Side-chain edits to a minibinder for a dynein heavy chain tail domain

The surface this binder covers is a largely helical face of a dynein heavy chain tail domain-containing protein from Noctuidae. It offers a strip of nonpolar side chains bordered by charged and polar ones. The binder, 89 residues long, lays two helices along it.

Target sequence: MITKLSEKYDRVLRYCEKEVDKITKMFKRQREDPPLPRNYSPVAGRIKWSRCLMHNMTETVESVCAHPVLRALPASADMMRKYSNTRSLIHNYEETMKAVWMNQNVSKIIYFTLKETLSTANISRPIIVK

Starting binder: DDDDDDDDDDDEDDDEIFDKAKKIMKKYAKRFRKFARQVKKELKNTDDEEVRIRALKRLAKFFAETVKEMMEALSKVLDKLDDDGDDDD

The two are predicted to dock like this:
């Protein structure tokens, strides 16, 4: 009985580790030119792509990582470490893309607002020493 | 050129993930334009260099403060789309 339960736990842990490895390889291979969803701008598409990767991974792995018996097993240590590392990589990528998206759109608003204000007021003459 | 509220869903399917963020962007764009128009009028009404410098400093301060507020609002919306959104107020 204990042996069969141990075999079942080991299979689950190996399955999750393979899923994490697969997502990690896909993320590292694709991050510079990911398969962007149609109808998204490049940066918004990258945000969506990375969320899809994270969702696919967490949907499979999170319940195992939260399982009190499985997460206590020594054999789970490598899978948990890989999961945490890949989760951080994808999370950091998404946060970077959100910042890029916000900065691009905010910069457009600021640029066009200042351009209109300064050009009308003749302020664009810089005090530049030749 | 103040006419582009026409396409609530025209530019396609940046879907609902970014719809709230776009609305926030429009709200703040109106605030930026309103304040900039006020400064623009002030700059046109004077050639006094000191007065113009003060007006530009006010514009810079307004932009810095308002950009910070806008970035915080955008960050909250984008983060909630990540969480499937519980509430936003």
């Amino acid at each position: 009985m204990i042996t069969k339960l141990s075999e079942k736990y080991d299979r689950v842990l190996r399955y999750c580790e393979k899923e994490v490895d697969k997502i990690t390889k896909m993320f590292k291979r694709q991050r510079e030119d990911p398969p962007l969803p149609r109808n998204y701008s490049p940066v918004a598409g990258r945000i969506k792509w990375s969320r899809c990767l994270m969702h696919n991974m967490t949907e499979t792995v999170e319940s195992v990582c939260a399982h009190p018996v499985l997460r206590a097993l020594p054999a789970s240590a490598d899978m948990m470490r890989k999961y945490s590392n890949t989760r951080s990589l994808i999370h950091n990528y998404e946060e970077t893309m959100k910042a890029v998206w916000m900065n691009q759109n905010v910069s457009k608003i600021i640029y066009f607002t200042l351009k209109e204000t300064l050009s009308t007021a003749n302020i664009s003459r810089p005090i530049i020493v030749k | 050129d103040d006419d582009d509220d026409d396409d609530d869903d025209d530019d396609e399917d940046d879907d609902e993930i970014f719809d709230k963020a776009k609305k926030i962007m429009k709200k703040y764009a109106k605030r930026f334009r309103k304040f900039a128009r006020q400064v623009k009028k002030e700059l046109k009404n004077t050639d006094d260099e000191e007065v113009r410098i003060r007006a530009l400093k006010r514009l810079a301060k307004f932009f810095a403060e308002t950009v910070k507020e806008m970035m915080e609002a955008l960050s909250k919306v984008l983060d909630k789309l990540d969480d499937d959104g519980d509430d936003d107020d």

Every structure and outcome here is computed, and none is measured. Each candidate is made from the best design so far, called the current lead, and compared with it. Edited residues always belong to the binder.

Candidate 1. Where L59F and M71Y are made, the starting binder's predicted affinity slips. Both positions lie in the second helix, with L59 against target L114 and M71 against target M102 and V106. The candidate yields no reliable pose, so its contacts cannot be read. Rigid aromatic rings may fit poorly where aliphatic chains sat, though either edit could be responsible. The starting design remains the current lead.

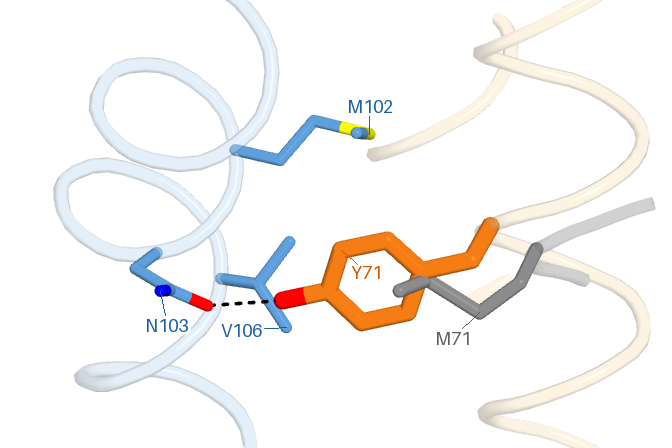
M71Y near target M102, N103 and V106, with the old side chain gray, the new one orange and target residues blue. Each close-up shows one of several predicted models, with close polar atoms joined by dashes; only those that persist from model to model count as bonds in the text.

Candidate 2. Checked in silico, D10F with M25L looks like an upgrade. In the first helix, L25 keeps methionine's contacts with target W101, N105 and I109, while position 10 has no lasting target contact before or after. Binder L81 now meets target R51, and L78 loses its backbone hydrogen bond to that residue. Leucine may fill the same space with less flexibility, but the contacts do not settle which edit helps. Both are carried forward.

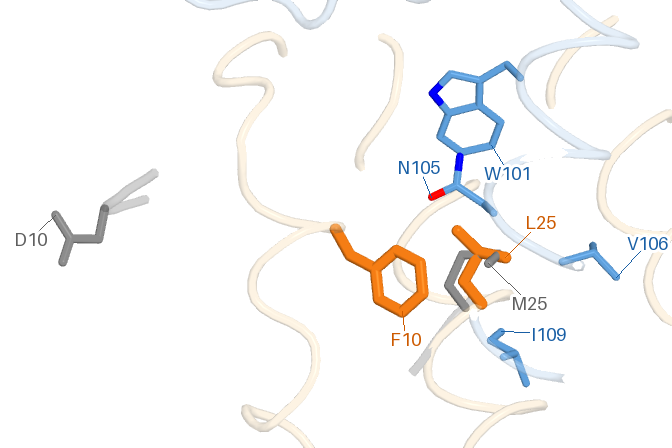
The M25L and D10F candidate, shown around target W101, N105, V106 and I109.

Candidate 3. If we introduce A21L and K40L in the first helix, the prediction is looser binding. Position 21 still touches target W101, while position 40 trades target T120 for T117 and A121. The pose shifts, and binder S75 and L78 lose contact with target M102. A larger side chain against the tryptophan could pry the helices out of place, although the lost lysine may also matter. The current lead stands.

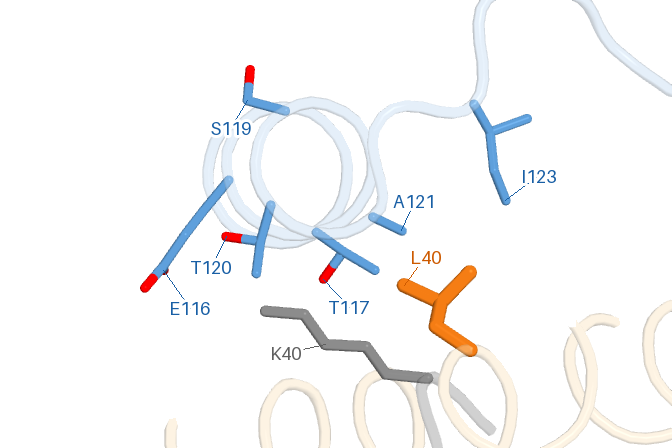
K40L beside target E116, T117, T120 and A121.

Candidate 4. Together, L59Y and D82E are predicted to make the binder bind the target far worse. L59 only grazes target T117, whereas tyrosine rests against it and forms a hydrogen bond. In the loop after the second helix, D82 has a salt bridge to target R51 that the longer glutamate fails to keep. The new hydrogen bond evidently does not offset whatever the ring's bulk or the lost bridge costs. Neither edit is kept.

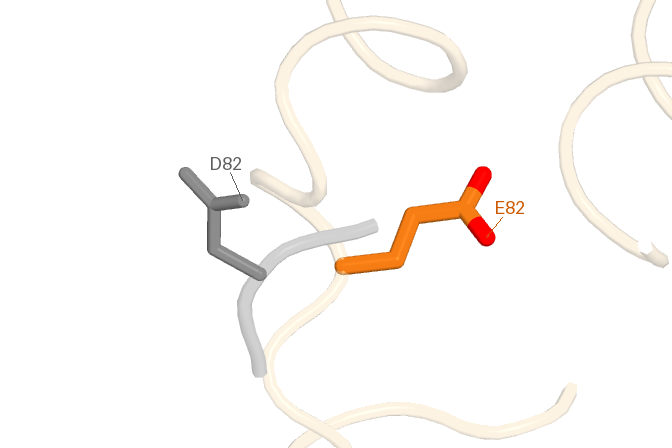
D82E, with the old binder laid onto the new pose and no target residue close enough to draw.

Candidate 5. With F32H and D79G, modelled affinity falls. Histidine keeps phenylalanine's contacts with target I109 and T113, but is more polar, and binder F63 loses target I110. At the end of the second helix, glycine removes a negative charge near target E95 and only brushes target K98. Any relief from repulsion may be outweighed by poorer nonpolar packing or by glycine loosening the helix. The current lead is unchanged.

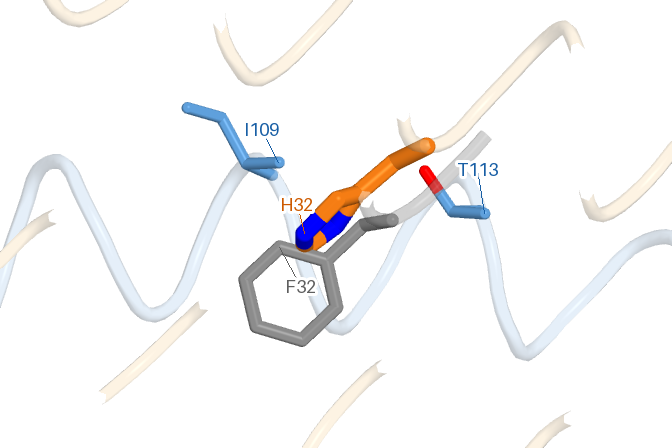
F32H next to target I109 and T113.

Candidate 6. The first-helix pair I17W and R33H looks like a downgrade in silico. I17 has no persistent target contact, but tryptophan reaches target I47, K98, W101 and M102. Position 33 exchanges a faint touch on target E116 for one on T113. The pose moves, with binder M71 and S75 losing target M102, and L78 losing W101. The large ring appears to gain its place at the second helix's expense. Both edits are dropped.

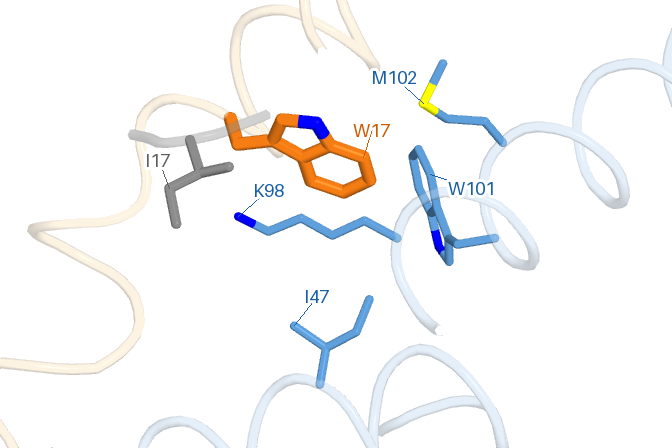
I17W among target I47, K98, W101 and M102, with the old binder laid onto the new pose.

Candidate 7. If we introduce K40E and M70G, we see far looser predicted binding. In the current lead, K40 lies against target T120 and M70 against target V106; after the edits, no dependable pose emerges. Glutamate may be repelled by nearby target E116, while glycine removes a nonpolar side chain and tends to destabilize a helix. Either could account for the loss, and the current lead is retained.

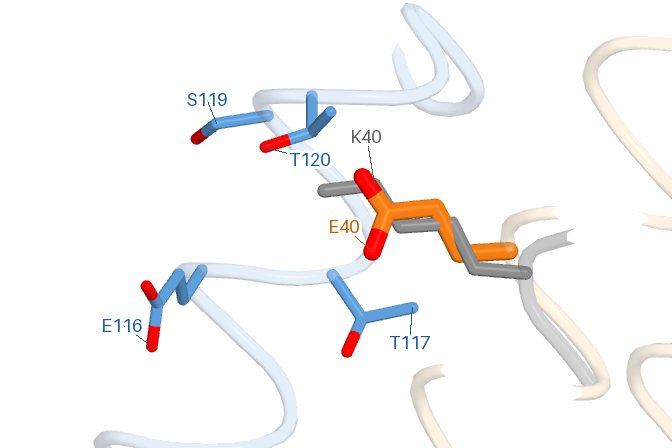
K40E near target E116, T117, S119 and T120.

Candidate 8. A21M with M70L makes the binder bind worse in the prediction. Both positions keep their partners, target W101 and V106 respectively, but binder L78 loses W101. As in candidate 3, enlarging A21 accompanies a disturbance at L78, which suggests that the space beside the tryptophan suits a small residue. A cost from the branched leucine at 70 cannot be excluded. Neither edit goes forward.

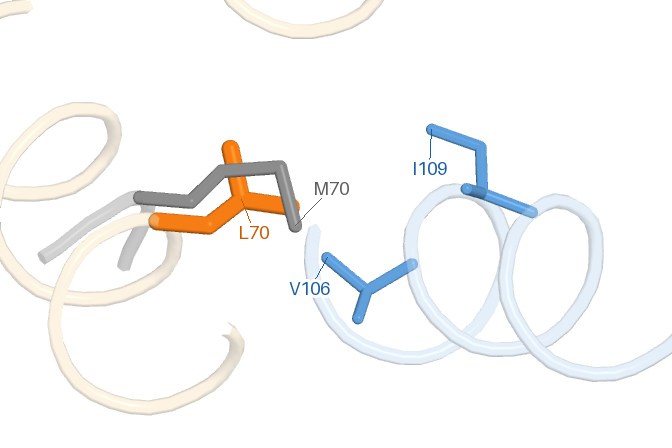
M70L beside target V106 and I109.

Candidate 9. Where A36T and V67D are made, computed affinity drops steeply. A36 lightly touches target T113 and T117, while V67, in the second helix, sits against target V106 and I110. No trustworthy pose remains to inspect. Burying a carboxylate among nonpolar groups strips it of water without compensation, so V67D is the likelier cause, although threonine may also crowd position 36. The current lead holds.

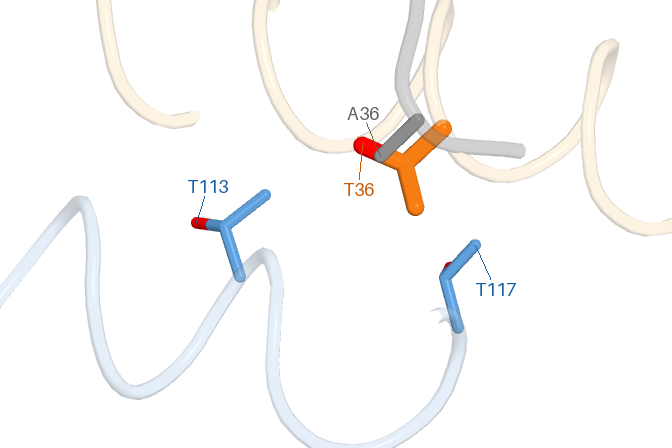
A36T near target T113 and T117.

Candidate 10. Checked in silico, D14N with K44N looks like a wash. Position 14 has no stable target contact as either aspartate or asparagine. Near the end of the first helix, position 44 swaps a glancing contact with target T120 for contact with A121. These polar replacements at the margins seem to alter little, and the current lead stays.

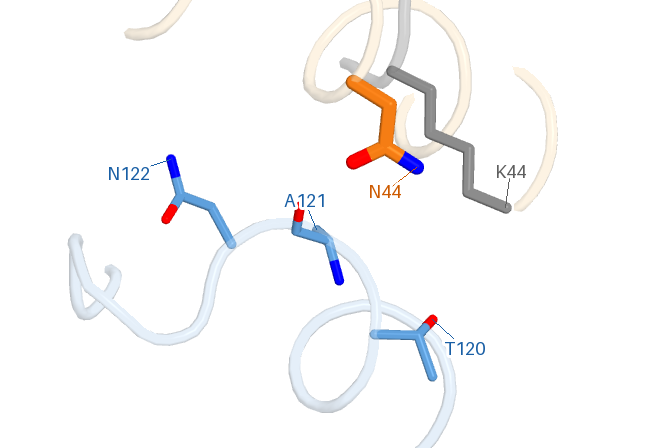
K44N near target T120, A121 and N122.

Candidate 11. If we introduce F10Y and V67N, the model gives much looser binding. Position 10 stays clear of the target. N67 still touches target I110 but loses V106, and binder L81 loses target R51. Read with candidate 9, this suggests that position 67 needs a nonpolar group, since even an uncharged amide seems poorly accommodated. Tyrosine's share is not isolated, and both edits are discarded.

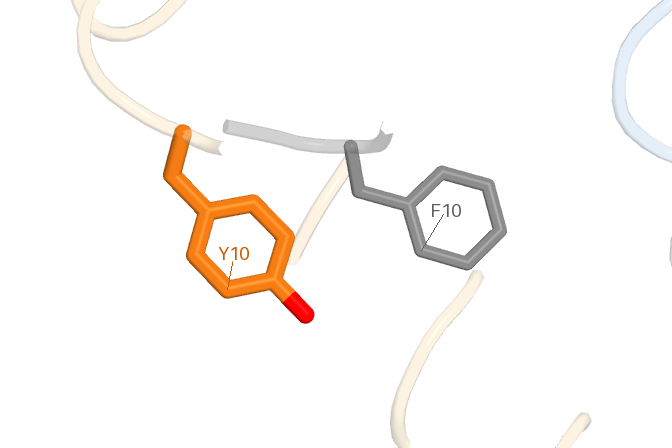
F10Y, with the old binder laid onto the new pose and no target residue within drawing range.

Candidate 12. D14I with D82P is predicted to make the binder bind better. Unlike the aspartate it replaces, I14 settles against target K48 and R51, whose long side chains offer nonpolar surface behind their charged tips. Binder F10 now reaches target R51 and H55, and L78 regains its backbone hydrogen bond to R51. Proline gives up the D82 salt bridge, so that bridge appears dispensable, which shifts suspicion in candidate 4 toward L59Y. Added packing or a stiffer loop could explain the gain, and this candidate becomes the current lead.

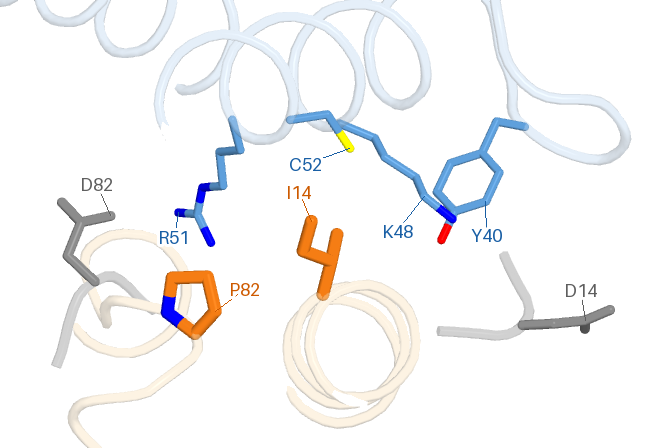
D14I and D82P, with target Y40, K48, R51 and C52 drawn and the old binder laid onto the new pose.

Candidate 13. Where D11E and F32M are made, predicted affinity climbs. The longer E11 keeps target K48 and extends to C52. M32 keeps target I109 and adds I110, which binder F63 now gives up. Glutamate favors a helix more than aspartate does, and flexible methionine may mold to the isoleucines better than a ring. The credit cannot be divided, and both edits join the current lead.

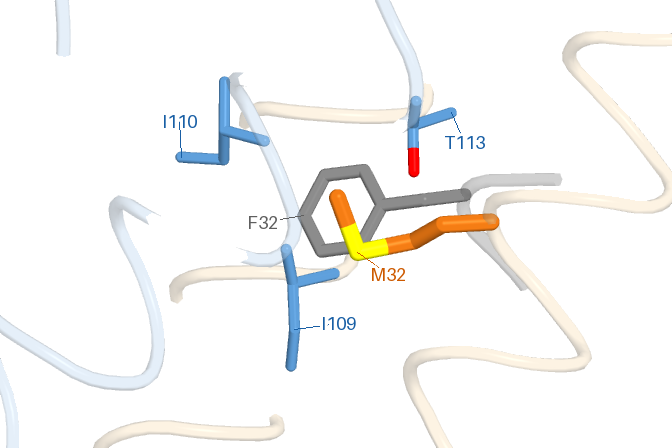
F32M with target I109, I110 and T113.

Candidate 14. In silico, L25R with F63Y looks like a large downgrade. R25 hydrogen-bonds to target N105 and keeps I109, but loses leucine's contact with W101. In the second helix, Y63 keeps target T113 and L114, adds I110 and hydrogen-bonds to T113. Contacts also appear elsewhere, yet they probably cannot repay the cost of placing a charge and a hydroxyl in the nonpolar strip. The current lead is kept.

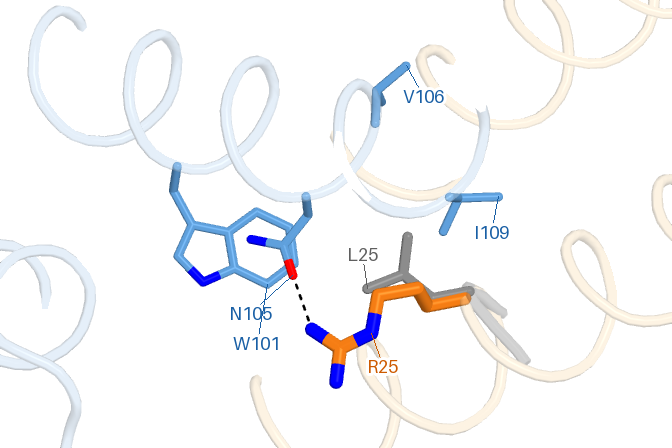
L25R among target W101, N105, V106 and I109.

Candidate 15. If we introduce K44D and S75Q, modelled binding holds about steady. K44 rests on target T120, whereas aspartate only skims A121 and N122. Late in the second helix, glutamine preserves serine's contact with target M102. Both positions seem open enough to tolerate different polar residues, but neither edit is adopted.

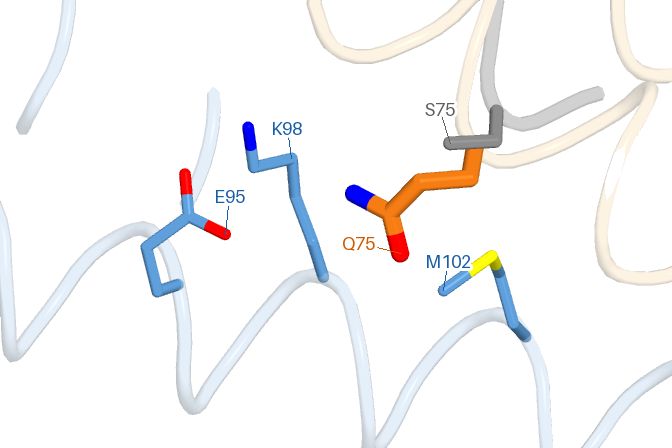
S75Q near target E95, K98 and M102.

Candidate 16. With R37E and E49D, the binder is expected to bind about as before. Reversing the charge at 37 in the first helix removes a salt bridge to target E116. In the second helix, D49 forms one with target R125, where E49 had no lasting contact. The changes may cancel, or such peripheral bridges may contribute little. The current lead carries on.

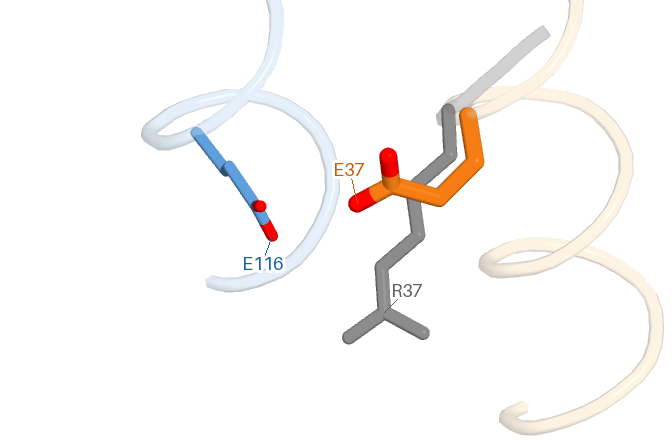
R37E and target E116.

Candidate 17. Where F10E and K80E are made, calculated affinity declines. F10 lies across target R51, C52 and H55, but glutamate retains only a light touch on H55, and binder E11 loses C52. Loop position 80 keeps its hydrogen bond to target R51, as suits a bond made through the backbone. The contacts therefore point to the missing ring, whose broad face a carboxylate cannot replace. Neither edit is retained.

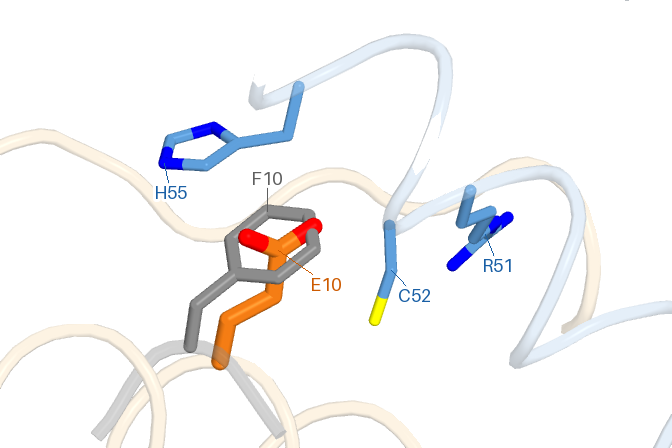
F10E near target R51, C52 and H55.

Candidate 18. Checked in silico, F10Y with R52M looks like a downgrade. Tyrosine keeps the ring's contacts with target R51, C52 and H55 and adds hydrogen bonding to R51. In the second helix, binder R52 donates a hydrogen bond to the backbone of target A121; methionine cannot, and loses contact altogether. That lost anchor is a plausible cause, though tyrosine may carry its own cost. The current lead stays in place.

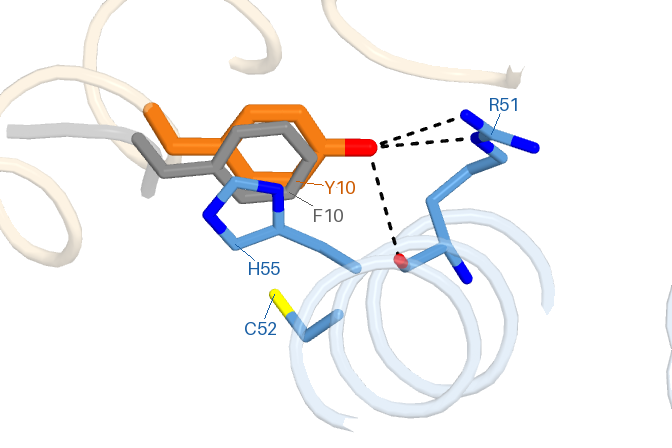
F10Y beside target R51, C52 and H55.

The best design overall is candidate 13, which carries D10F, D11E, D14I, M25L, F32M and D82P. It has a confidently modelled interface and is predicted to bind far better than the start.

Final binder: DDDDDDDDDFEEDIDEIFDKAKKILKKYAKRMRKFARQVKKELKNTDDEEVRIRALKRLAKFFAETVKEMMEALSKVLDKLPDDGDDDD

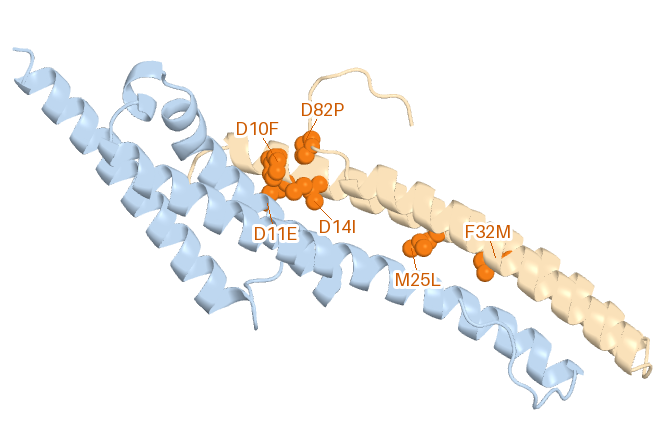
The final complex, with the target pale blue, the binder pale orange and side chains that differ from the start as orange spheres.

The predictions favor nonpolar coverage of the target's strip from W101 to L114. On the binder's first helix, that means F18 and a small A21 against target W101, leucine at 25 bridging W101 and I109, and methionine at 32 against I109 and I110. On the second, L59 and F63 cover target L114, V67 and M70 cover V106, and M71, L74 and L78 cover M102.

At one end, they favor phenylalanine at 10, glutamate at 11 and isoleucine at 14 over the target's K48, R51, C52 and H55 patch, with binder D15 hydrogen-bonded to target Y40. At the other, they favor keeping binder K40 against target T120 and binder R52 on the backbone of target A121. Binder positions 37, 44, 49 and 75 appear tolerant of polar replacements.

Since edits are tested in pairs, the cautions are inferences. The predictions argue against added bulk at binder positions 17, 21, 59 and 71, glycine in the second helix, and charged or polar groups at 25, 32, 63 and 67, even where these offer new hydrogen bonds.